Researcher: A histidine juts from one helix of this largely helical site. It belongs to our target, an XRE family transcriptional regulator from Skermanella, or possibly one domain of it.

The target sequence is MKTRSFRIDKRYYAYLRLVSDIKHALTQALAEEHAERGLTMADMARVLDVDRSHISRKLSGETNMTLETLADLAYALGRPVRVSLPPRDVESRQSGE

The starting antibody Fv is VH: QVQLQQPGTDLVKPGASVKLSCKASGYDITSYVMHWVKQRPGQGLEWIGNILPRKGTTNQNEKFKNKATLTVDKSSSTAYMHLSSLTSEDSAVYYCAIIIPFLNYWGQGTTLTVSS VL: DIVMTQSQKFMSTSVGDRVSVTCKASQNVGEEVAWYQQKPGQSPKALIYSADLRNSGVPDRFTGSGSGTDFTLTISDVQSEDLTEYFCEQYYSRLSTFGGGTKLEIK

In silico complex, binder last:
Amino acid sequence: MKTRSFRIDKRYYAYLRLVSDIKHALTQALAEEHAERGLTMADMARVLDVDRSHISRKLSGETNMTLETLADLAYALGRPVRVSLPPRDVESRQSGE
Amino acid sequence: QVQLQQPGTDLVKPGASVKLSCKASGYDITSYVMHWVKQRPGQGLEWIGNILPRKGTTNQNEKFKNKATLTVDKSSSTAYMHLSSLTSEDSAVYYCAIIIPFLNYWGQGTTLTVSS
Amino acid sequence: DIVMTQSQKFMSTSVGDRVSVTCKASQNVGEEVAWYQQKPGQSPKALIYSADLRNSGVPDRFTGSGSGTDFTLTISDVQSEDLTEYFCEQYYSRLSTFGGGTKLEIK
């Protein structure tokens, strides 16, 4: 199988990575809160006064979410959001070139 | 791609113990709750329990509290279910699975046969 | 324990028909019910969650309905590959339970 050479937009890749990381964290929190205290997507929907399908679309879909949406979901999960921008790893920077 | 790899078969004698494995790949095994499900030949699905890998917290069907012990080895990305004091009633297919309402991944199952 | 009862172990249907598989919970489980398909020799495949929401990649002919104690999986325009086994599951409790299963077979 031959691969085509494409120019990769590093900014768009960084965006996709961030979306994936956030949705992963929210999904993990949902699974843990359910297993620990029985939290359901219906409970989250009730807290946020939205339909269950809106919760599902945000967690499973590819749509970008606003910071407000992220804050709402974290609130309904009972989990804080913490953000950091760690210093760049020298080895990773050299590899990424 | 998320994959849960289980050995296809295991044959054990009554009264023995067995440790069934479920190797996770394509994701960090600590990311999601791992479930275990039993299915006897020609019968339905029976939920055994789950484990939260980050905390080690478990929930188990009362029927299996003295039969099954659930653990996770994070370094090998492998979940385990230890079954003790095996009888013919324990002969079944055993699945490991990630079960979240919108996200489901199942292993292929291990067929355990308990026979003298 | 919350018992999920699928009263029909076997159901006969024909390709192109509409068939409904039912599941009754022993107590109110809200909408926290899922439906699974299992073909012989294979792992279960998730079809429906939250009683009426389809998992990704599931054909539109599969629809779920119900809340509280009574739940239904409806298959419209039945295909030959749909003639297999279906299970309901409640995840309202931290202690999940499955229904006994319903096998669809040719009439």

Modeller: Every structure and outcome here comes from computation, with no affinity measured. That histidine is His24. Binder residues carry HC or LC for the heavy or light chain, numbered sequentially along each, and unprefixed residues are the target's. Each trial edits the template, meaning the best design so far.

Researcher: The first trial is HC Y32F/L52K. HC Tyr32 hydrogen-bonds to His24 and lies against Thr27 and Gln28, while HC Leu52 rests on Glu32, Ala35 and Glu36. Which way would predicted binding move?

Modeller: Sharply downward, so the template stays. The variant has no reliable placement on the target. Losing the hydroxyl or putting a charge over Ala35 could be responsible, but the two aren't separated.

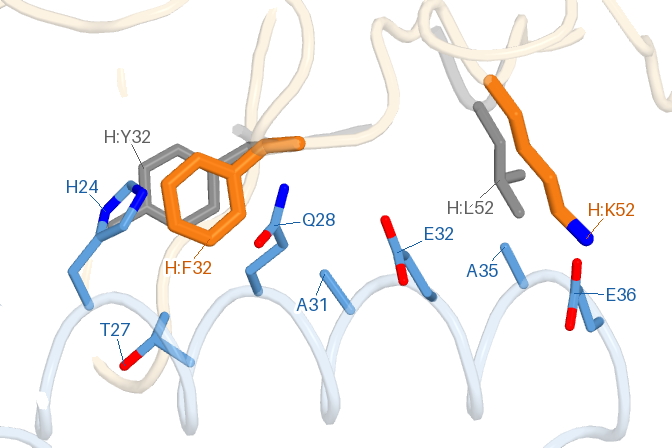
HC Y32F/L52K laid onto the earlier pose near His24 and Ala35, with old side chains gray, new ones orange and target residues blue. Here and below, any dashes link polar atoms that lie close in one sampled model; a bond that most other predictions lack is treated as absent in the text.

Researcher: HC Ser31 hydrogen-bonds to His24 and, through its backbone, to Gln28. Would HC S31G be expected to bind weaker or stronger?

Modeller: Stronger, most likely, and it becomes the template. Glycine keeps the Gln28 bond and gives up the one to His24. The contacts don't explain the gain, though extra backbone freedom might.

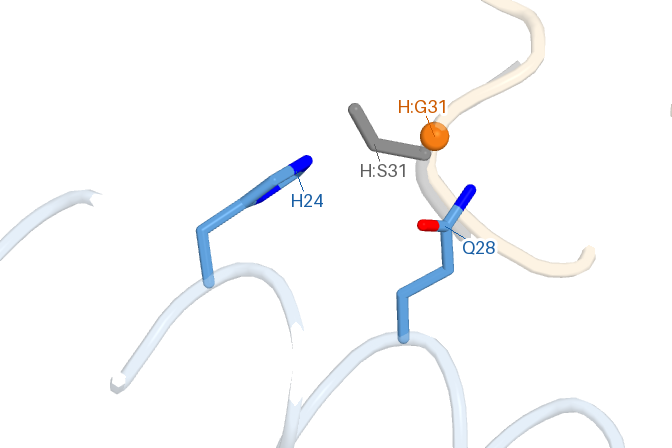
HC S31G beside His24 and Gln28.

Researcher: Take HC R54T/LC S50R/LC R94K. HC Arg54 forms a salt bridge with Glu32 near Arg79, the LC Ser50 backbone bonds to Arg52, and LC Arg94 lies along Ala35 through Gly38. Should this variant bind worse?

Modeller: Yes, it is predicted to be worse, and we drop it. HC Thr54 hardly reaches Glu32, LC Arg50 puts positive charge beside Arg52, and LC Lys94 covers only Arg37 and Gly38. The lost bridge and the repulsion are both plausible costs.

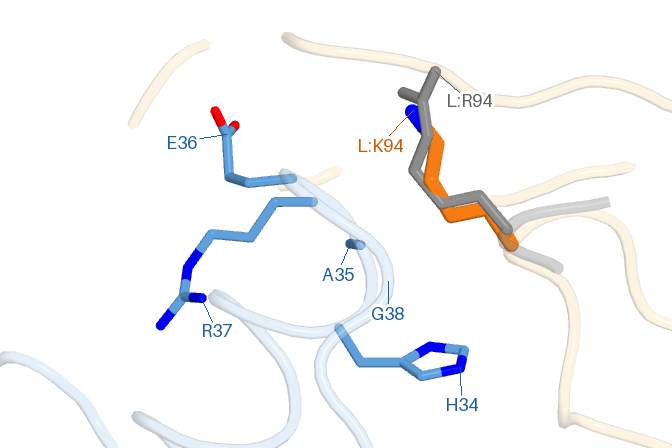
LC R94K along the stretch from His34 to Gly38.

Researcher: HC Leu52 now touches Ala35 and Glu36, and LC Glu31 leans on Arg52. Could HC L52I/LC E31H cost some grip?

Modeller: No, the modelled grip tightens, and both edits enter the template. HC Ile52 also reaches Glu32, and LC His31 adds a hydrogen bond to Arg52. A snugger fit on the helix or the new bond could account for it.

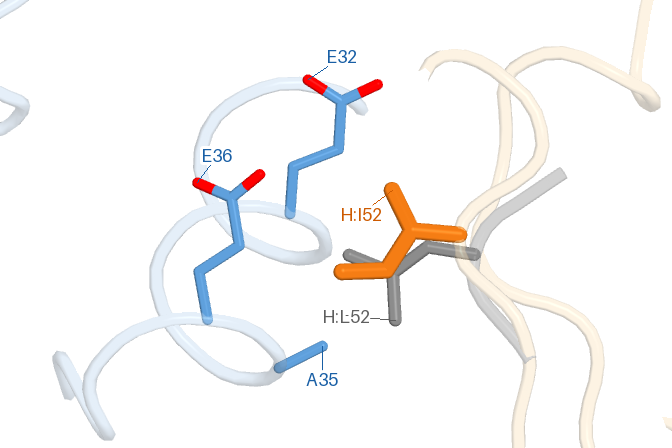
HC L52I against Glu32, Ala35 and Glu36.

Researcher: Next is HC G31S/LC H31D/LC L53I. HC Gly31 bonds to Gln28, LC His31 bonds to Arg52, and LC Leu53 grazes Ser56. Tighter or looser?

Modeller: Looser in the prediction, so the template holds. HC Ser31 regains His24, LC Asp31 forms a salt bridge with Arg52, and LC Ile53 makes little contact. However, LC Tyr49 loses its bond to Ser56 and LC Ser50 loses one to Arg52. Undoing the helpful glycine probably contributes too.

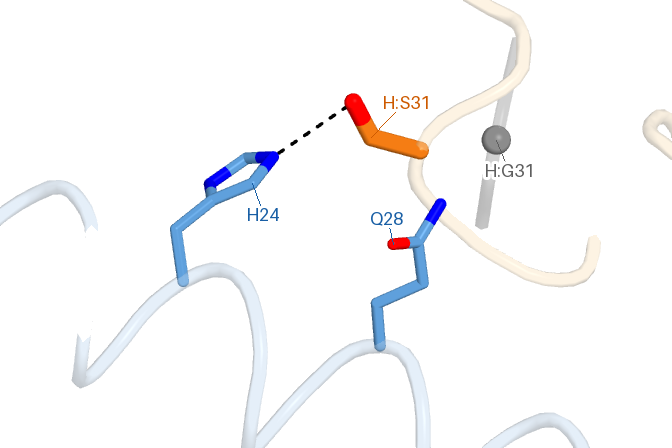
HC G31S near His24 and Gln28.

Researcher: HC Asp28 has no lasting contact, and HC Leu103 just brushes Thr27. Tell me if HC D28T/L103W compromises binding.

Modeller: It is predicted to strengthen it, and we carry both forward. HC Trp103 lies against His24 and Thr27, so the broad ring probably fills space that leucine leaves open. HC Thr28 makes no steady contact, though removing a charge could help indirectly.

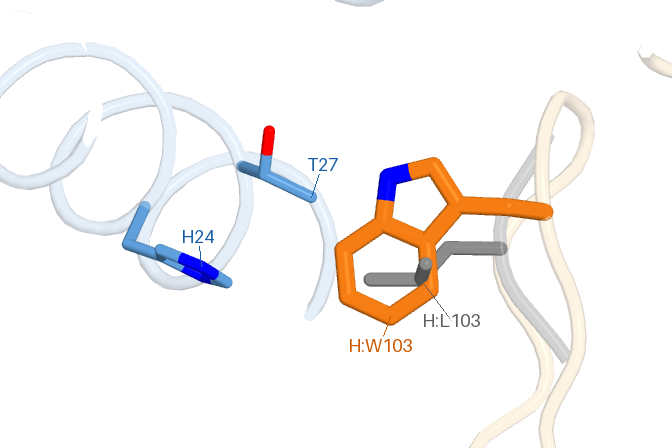
HC L103W next to His24 and Thr27.

Researcher: HC Tyr32 bonds to His24's side chain and backbone and touches Gln28. LC Tyr49 covers Met41 and bonds to Ser56, and LC Leu53 touches Ser53. If the template acquires HC Y32R/LC Y49F/LC L53V, where does binding go?

Modeller: Far downward, by the prediction, so we discard it. HC Arg32 still bonds to His24 but no longer stacks against it or holds its backbone. LC Phe49 cannot bond to Ser56, and LC Val53 shifts onto that serine. HC Val33 and HC Phe102 also lose contacts, suggesting that the whole interface sits less well.

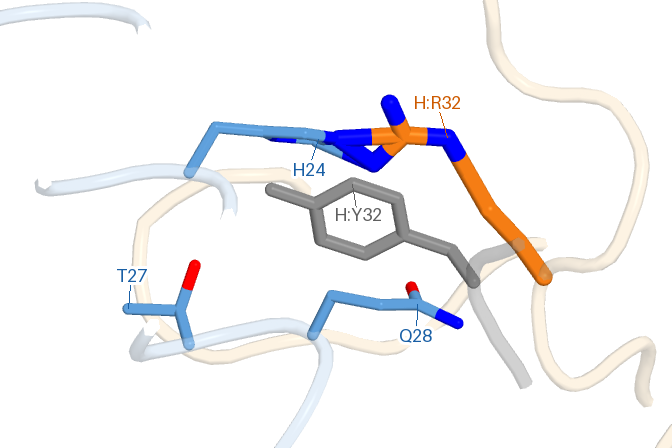
HC Y32R beside His24, Thr27 and Gln28.

Researcher: HC Ile52 rests on Glu32, Ala35 and Glu36, HC Arg54 pairs with both glutamates, and LC Asp52 pairs with Arg52. Would HC I52F/HC R54Y/LC D52T bind weaker or stronger?

Modeller: Much weaker, most likely, and the template stands. No dependable complex emerges. Salt bridges are removed from both chains, and phenylalanine may crowd the helix, so the blame can't be assigned.

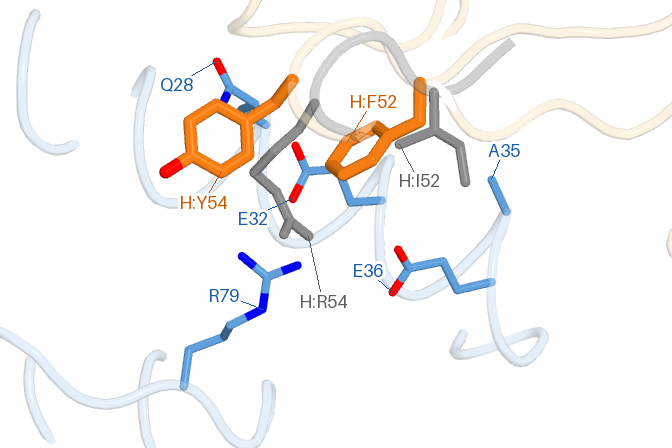
HC I52F/R54Y laid onto the earlier pose near Glu32, Ala35, Glu36 and Arg79.

Researcher: HC Tyr27 bonds to Asp21 and touches His24, LC Ser50 bonds to Arg52, and the LC Tyr91 backbone bonds to His34. Should HC Y27R/LC S50K/LC Y91R fare worse?

Modeller: Yes, predicted binding is worse, and we set it aside. HC Arg27 only skims Asp21 and His24, while LC Lys50 lets go of Arg52 and rests on Met41. LC Arg91 keeps the backbone bond. Both variants with a positive residue at LC position 50 have fallen behind, which fits repulsion by Arg52 without proving it.

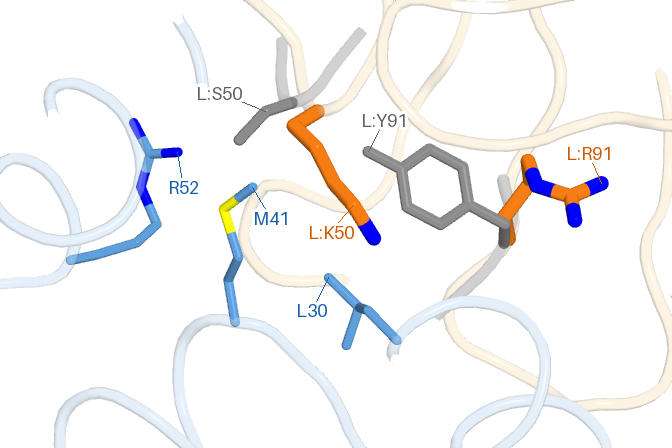
LC S50K/Y91R near Leu30, Met41 and Arg52, with the old binder laid onto the new pose.

Researcher: HC Thr57 makes no steady contact. Could HC T57S loosen the grip?

Modeller: No, the computed grip stays about as before, and we keep the template. Serine doesn't engage the target either, so the missing methyl group seems to matter little.

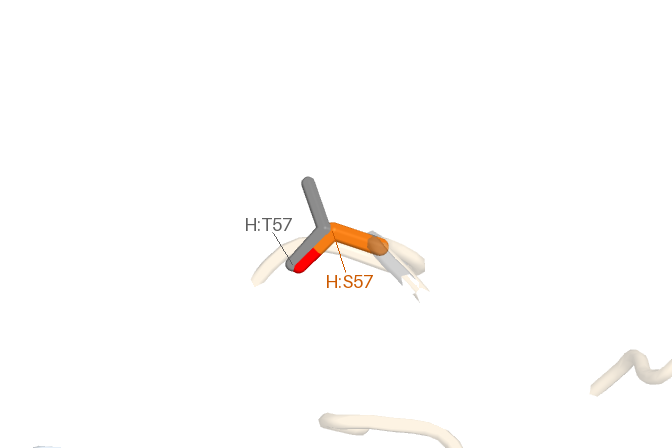
HC T57S, with no target residue close enough to draw.

Researcher: Consider HC Y27F/HC V33G/LC Y91I. HC Tyr27 holds Asp21, HC Val33 sits on Ala31, Glu32 and Ala35, and LC Tyr91 has its backbone bond to His34. Tighter or looser?

Modeller: Far looser, as modelled, and nothing is kept. The binder finds no convincing position. Phenylalanine lacks the hydroxyl for Asp21, glycine could leave a hollow over the alanines, and isoleucine removes a ring. Any of these might contribute.

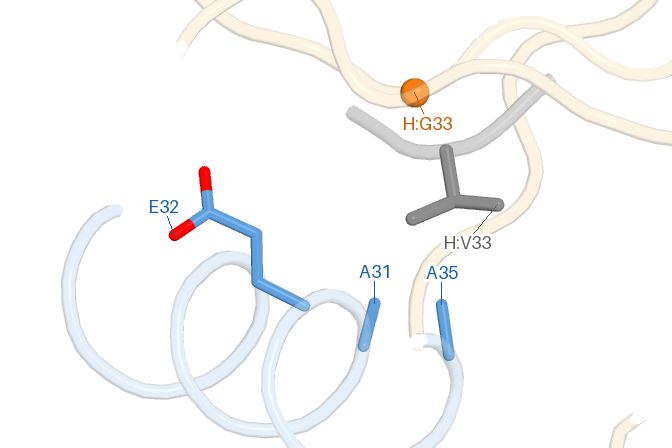
HC V33G facing Ala31, Glu32 and Ala35.

Researcher: Tell me if HC V33A alone, at that same spot over Ala31, Glu32 and Ala35, compromises binding.

Modeller: Yes, predicted binding is badly compromised, so valine stays. Again there is no trustworthy pose, and this time a single edit is responsible. The target's alanines offer little bulk, so the binder probably has to supply it. Valine's methyl groups appear to close that gap.

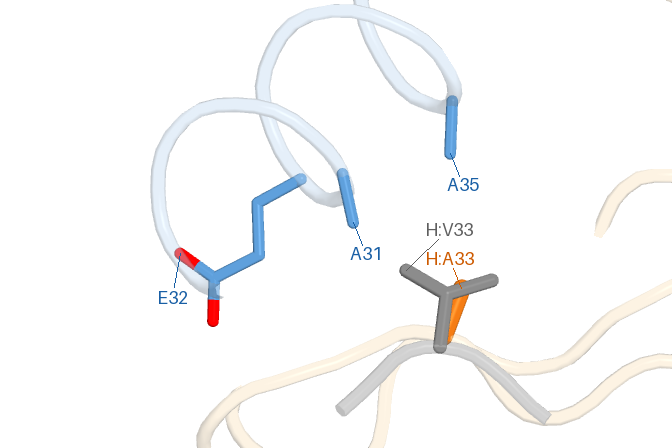
HC V33A laid onto the earlier pose by Ala31, Glu32 and Ala35.

Researcher: Neither HC Thr57 nor HC Ile99 has a steady contact, and LC Ser93 grazes His34. Which direction would binding take with HC T57S/HC I99M/LC S93N?

Modeller: Upward, most likely, and all three join the template. LC Asn93 makes a backbone hydrogen bond to His34, while HC Ser57 and HC Met99 stay clear of the target. Elsewhere HC Tyr27 reaches Arg17 and HC Thr28 bonds to His24, though LC Ser50 loses a bond to Arg52. HC T57S was neutral alone, so the other edits may be settling the loops.

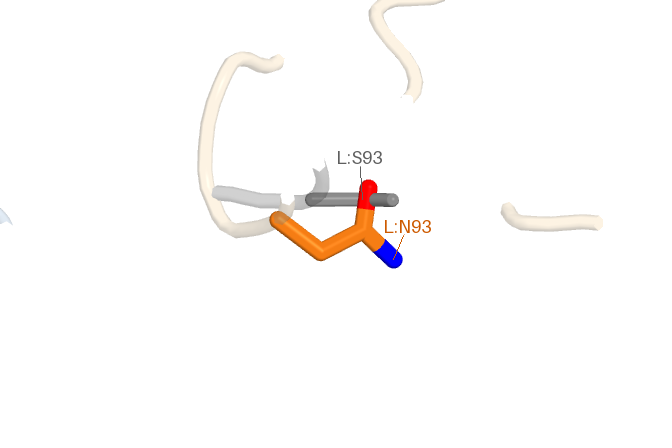
LC S93N, with no target residue near enough to be shown.

Researcher: HC Pro101 rests on Met41, and the LC Tyr91 backbone still bonds to His34. Is HC P101I/LC Y91H expected to be weaker or stronger?

Modeller: Weaker, most likely, so the template is unchanged. HC Ile101 touches Leu59 as well as Met41, but LC His91 loses the His34 bond. Despite some new contacts elsewhere, HC Tyr27 releases Arg17 and Asp21, and HC Thr28 loses its His24 bond. Proline may help shape the loop, though this pair can't establish that.

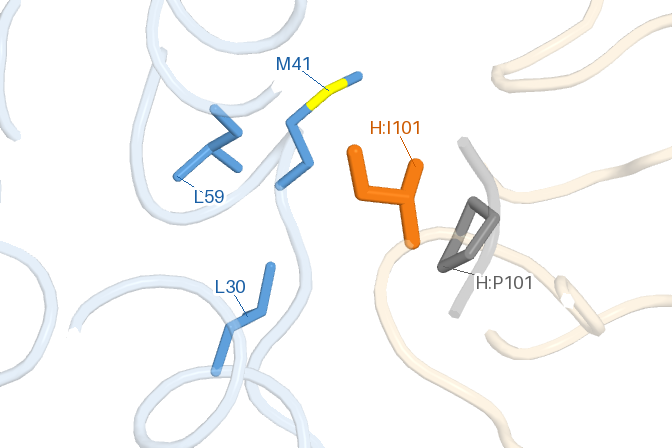
HC P101I among Leu30, Met41 and Leu59.

Researcher: HC Lys55 lies against Glu36 and forms a salt bridge with it. Should HC K55F bind worse?

Modeller: Yes, worse than the template in the prediction, so lysine stays. Phenylalanine still touches Glu36 but cannot pair with its charge, which is the likeliest cost. The HC Tyr27 contact with Arg17 and the HC Thr28 contacts with His24 also disappear.

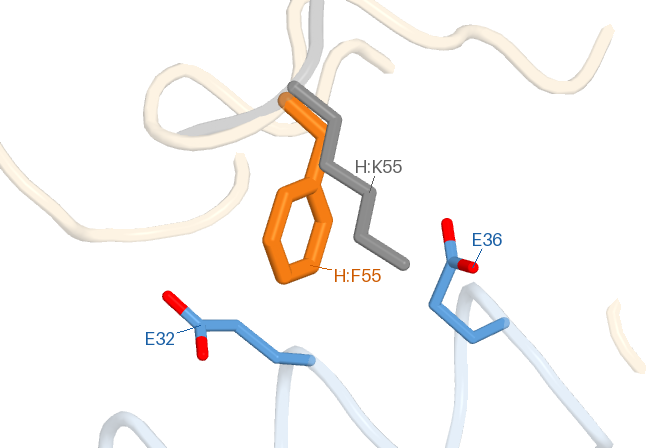
HC K55F near Glu32 and Glu36.

Researcher: LC Arg94 runs along Ala35, Glu36 and Arg37. Could LC R94K on its own cost any grip?

Modeller: No, the predicted grip is about the same, and the template remains. Lysine covers the same residues, though HC Tyr27 slips off Arg17. Either long, positive side chain seems to serve, so this edit probably wasn't the main problem in the third trial.

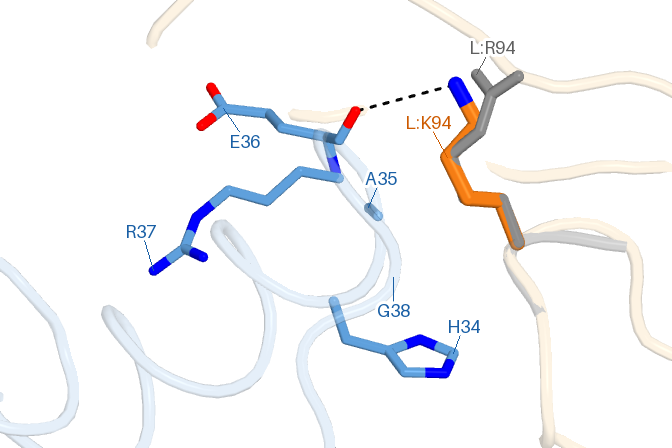
LC R94K beside His34, Ala35, Glu36, Arg37 and Gly38.

Researcher: Which design comes out best overall?

Modeller: The one carrying HC D28T/S31G/L52I/T57S/I99M/L103W and LC E31H/S93N. It is predicted to bind far better than the start, with a confidently modelled interface.

Its sequence is VH: QVQLQQPGTDLVKPGASVKLSCKASGYTITGYVMHWVKQRPGQGLEWIGNIIPRKGSTNQNEKFKNKATLTVDKSSSTAYMHLSSLTSEDSAVYYCAIMIPFWNYWGQGTTLTVSS VL: DIVMTQSQKFMSTSVGDRVSVTCKASQNVGHEVAWYQQKPGQSPKALIYSADLRNSGVPDRFTGSGSGTDFTLTISDVQSEDLTEYFCEQYYNRLSTFGGGTKLEIK

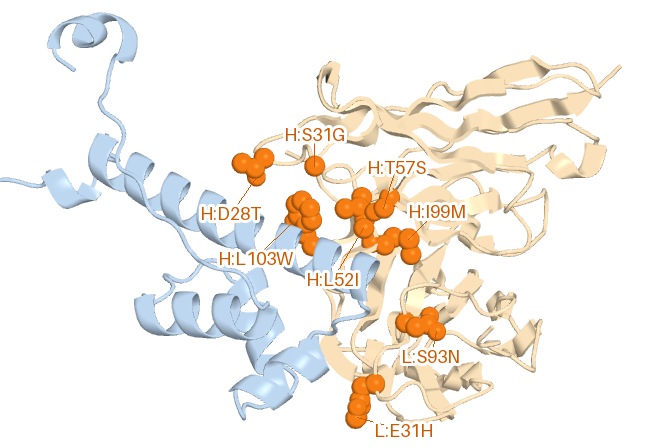
The whole final complex, with the target pale blue, the binder pale orange and side chains that differ from the start as orange spheres.

Researcher: What does this target want from a binder?

Modeller: The predictions favor a close fit along the helix from Arg17 to Glu36. The clearest single-edit evidence supports valine at HC 33 over Ala31 and Ala35, lysine at HC 55 opposite Glu36, and glycine over serine at HC 31.

Less directly, they favor aromatic residues around Asp21, His24 and Thr27, namely HC Tyr27, HC Tyr32 and HC Trp103, with branched, nonpolar HC Ile52 on Ala35 and positive HC Arg54 facing Glu32. HC Pro101, HC Phe102 and LC Tyr49 cover Met41, and the tyrosine also bonds to Ser56. Arg52 is met by small LC Ser50, polar LC His31 and acidic LC Asp52, while the backbones of LC Tyr91 and LC Asn93 hold His34. HC 57 and LC 94 tolerate the conservative swaps tried.

The predictions argue against shrinking HC Val33 or removing the charge of HC Lys55. On the weaker evidence of combined edits, they also discourage replacing the interface tyrosines, giving up the other salt bridges, or adding positive charge beside Arg52.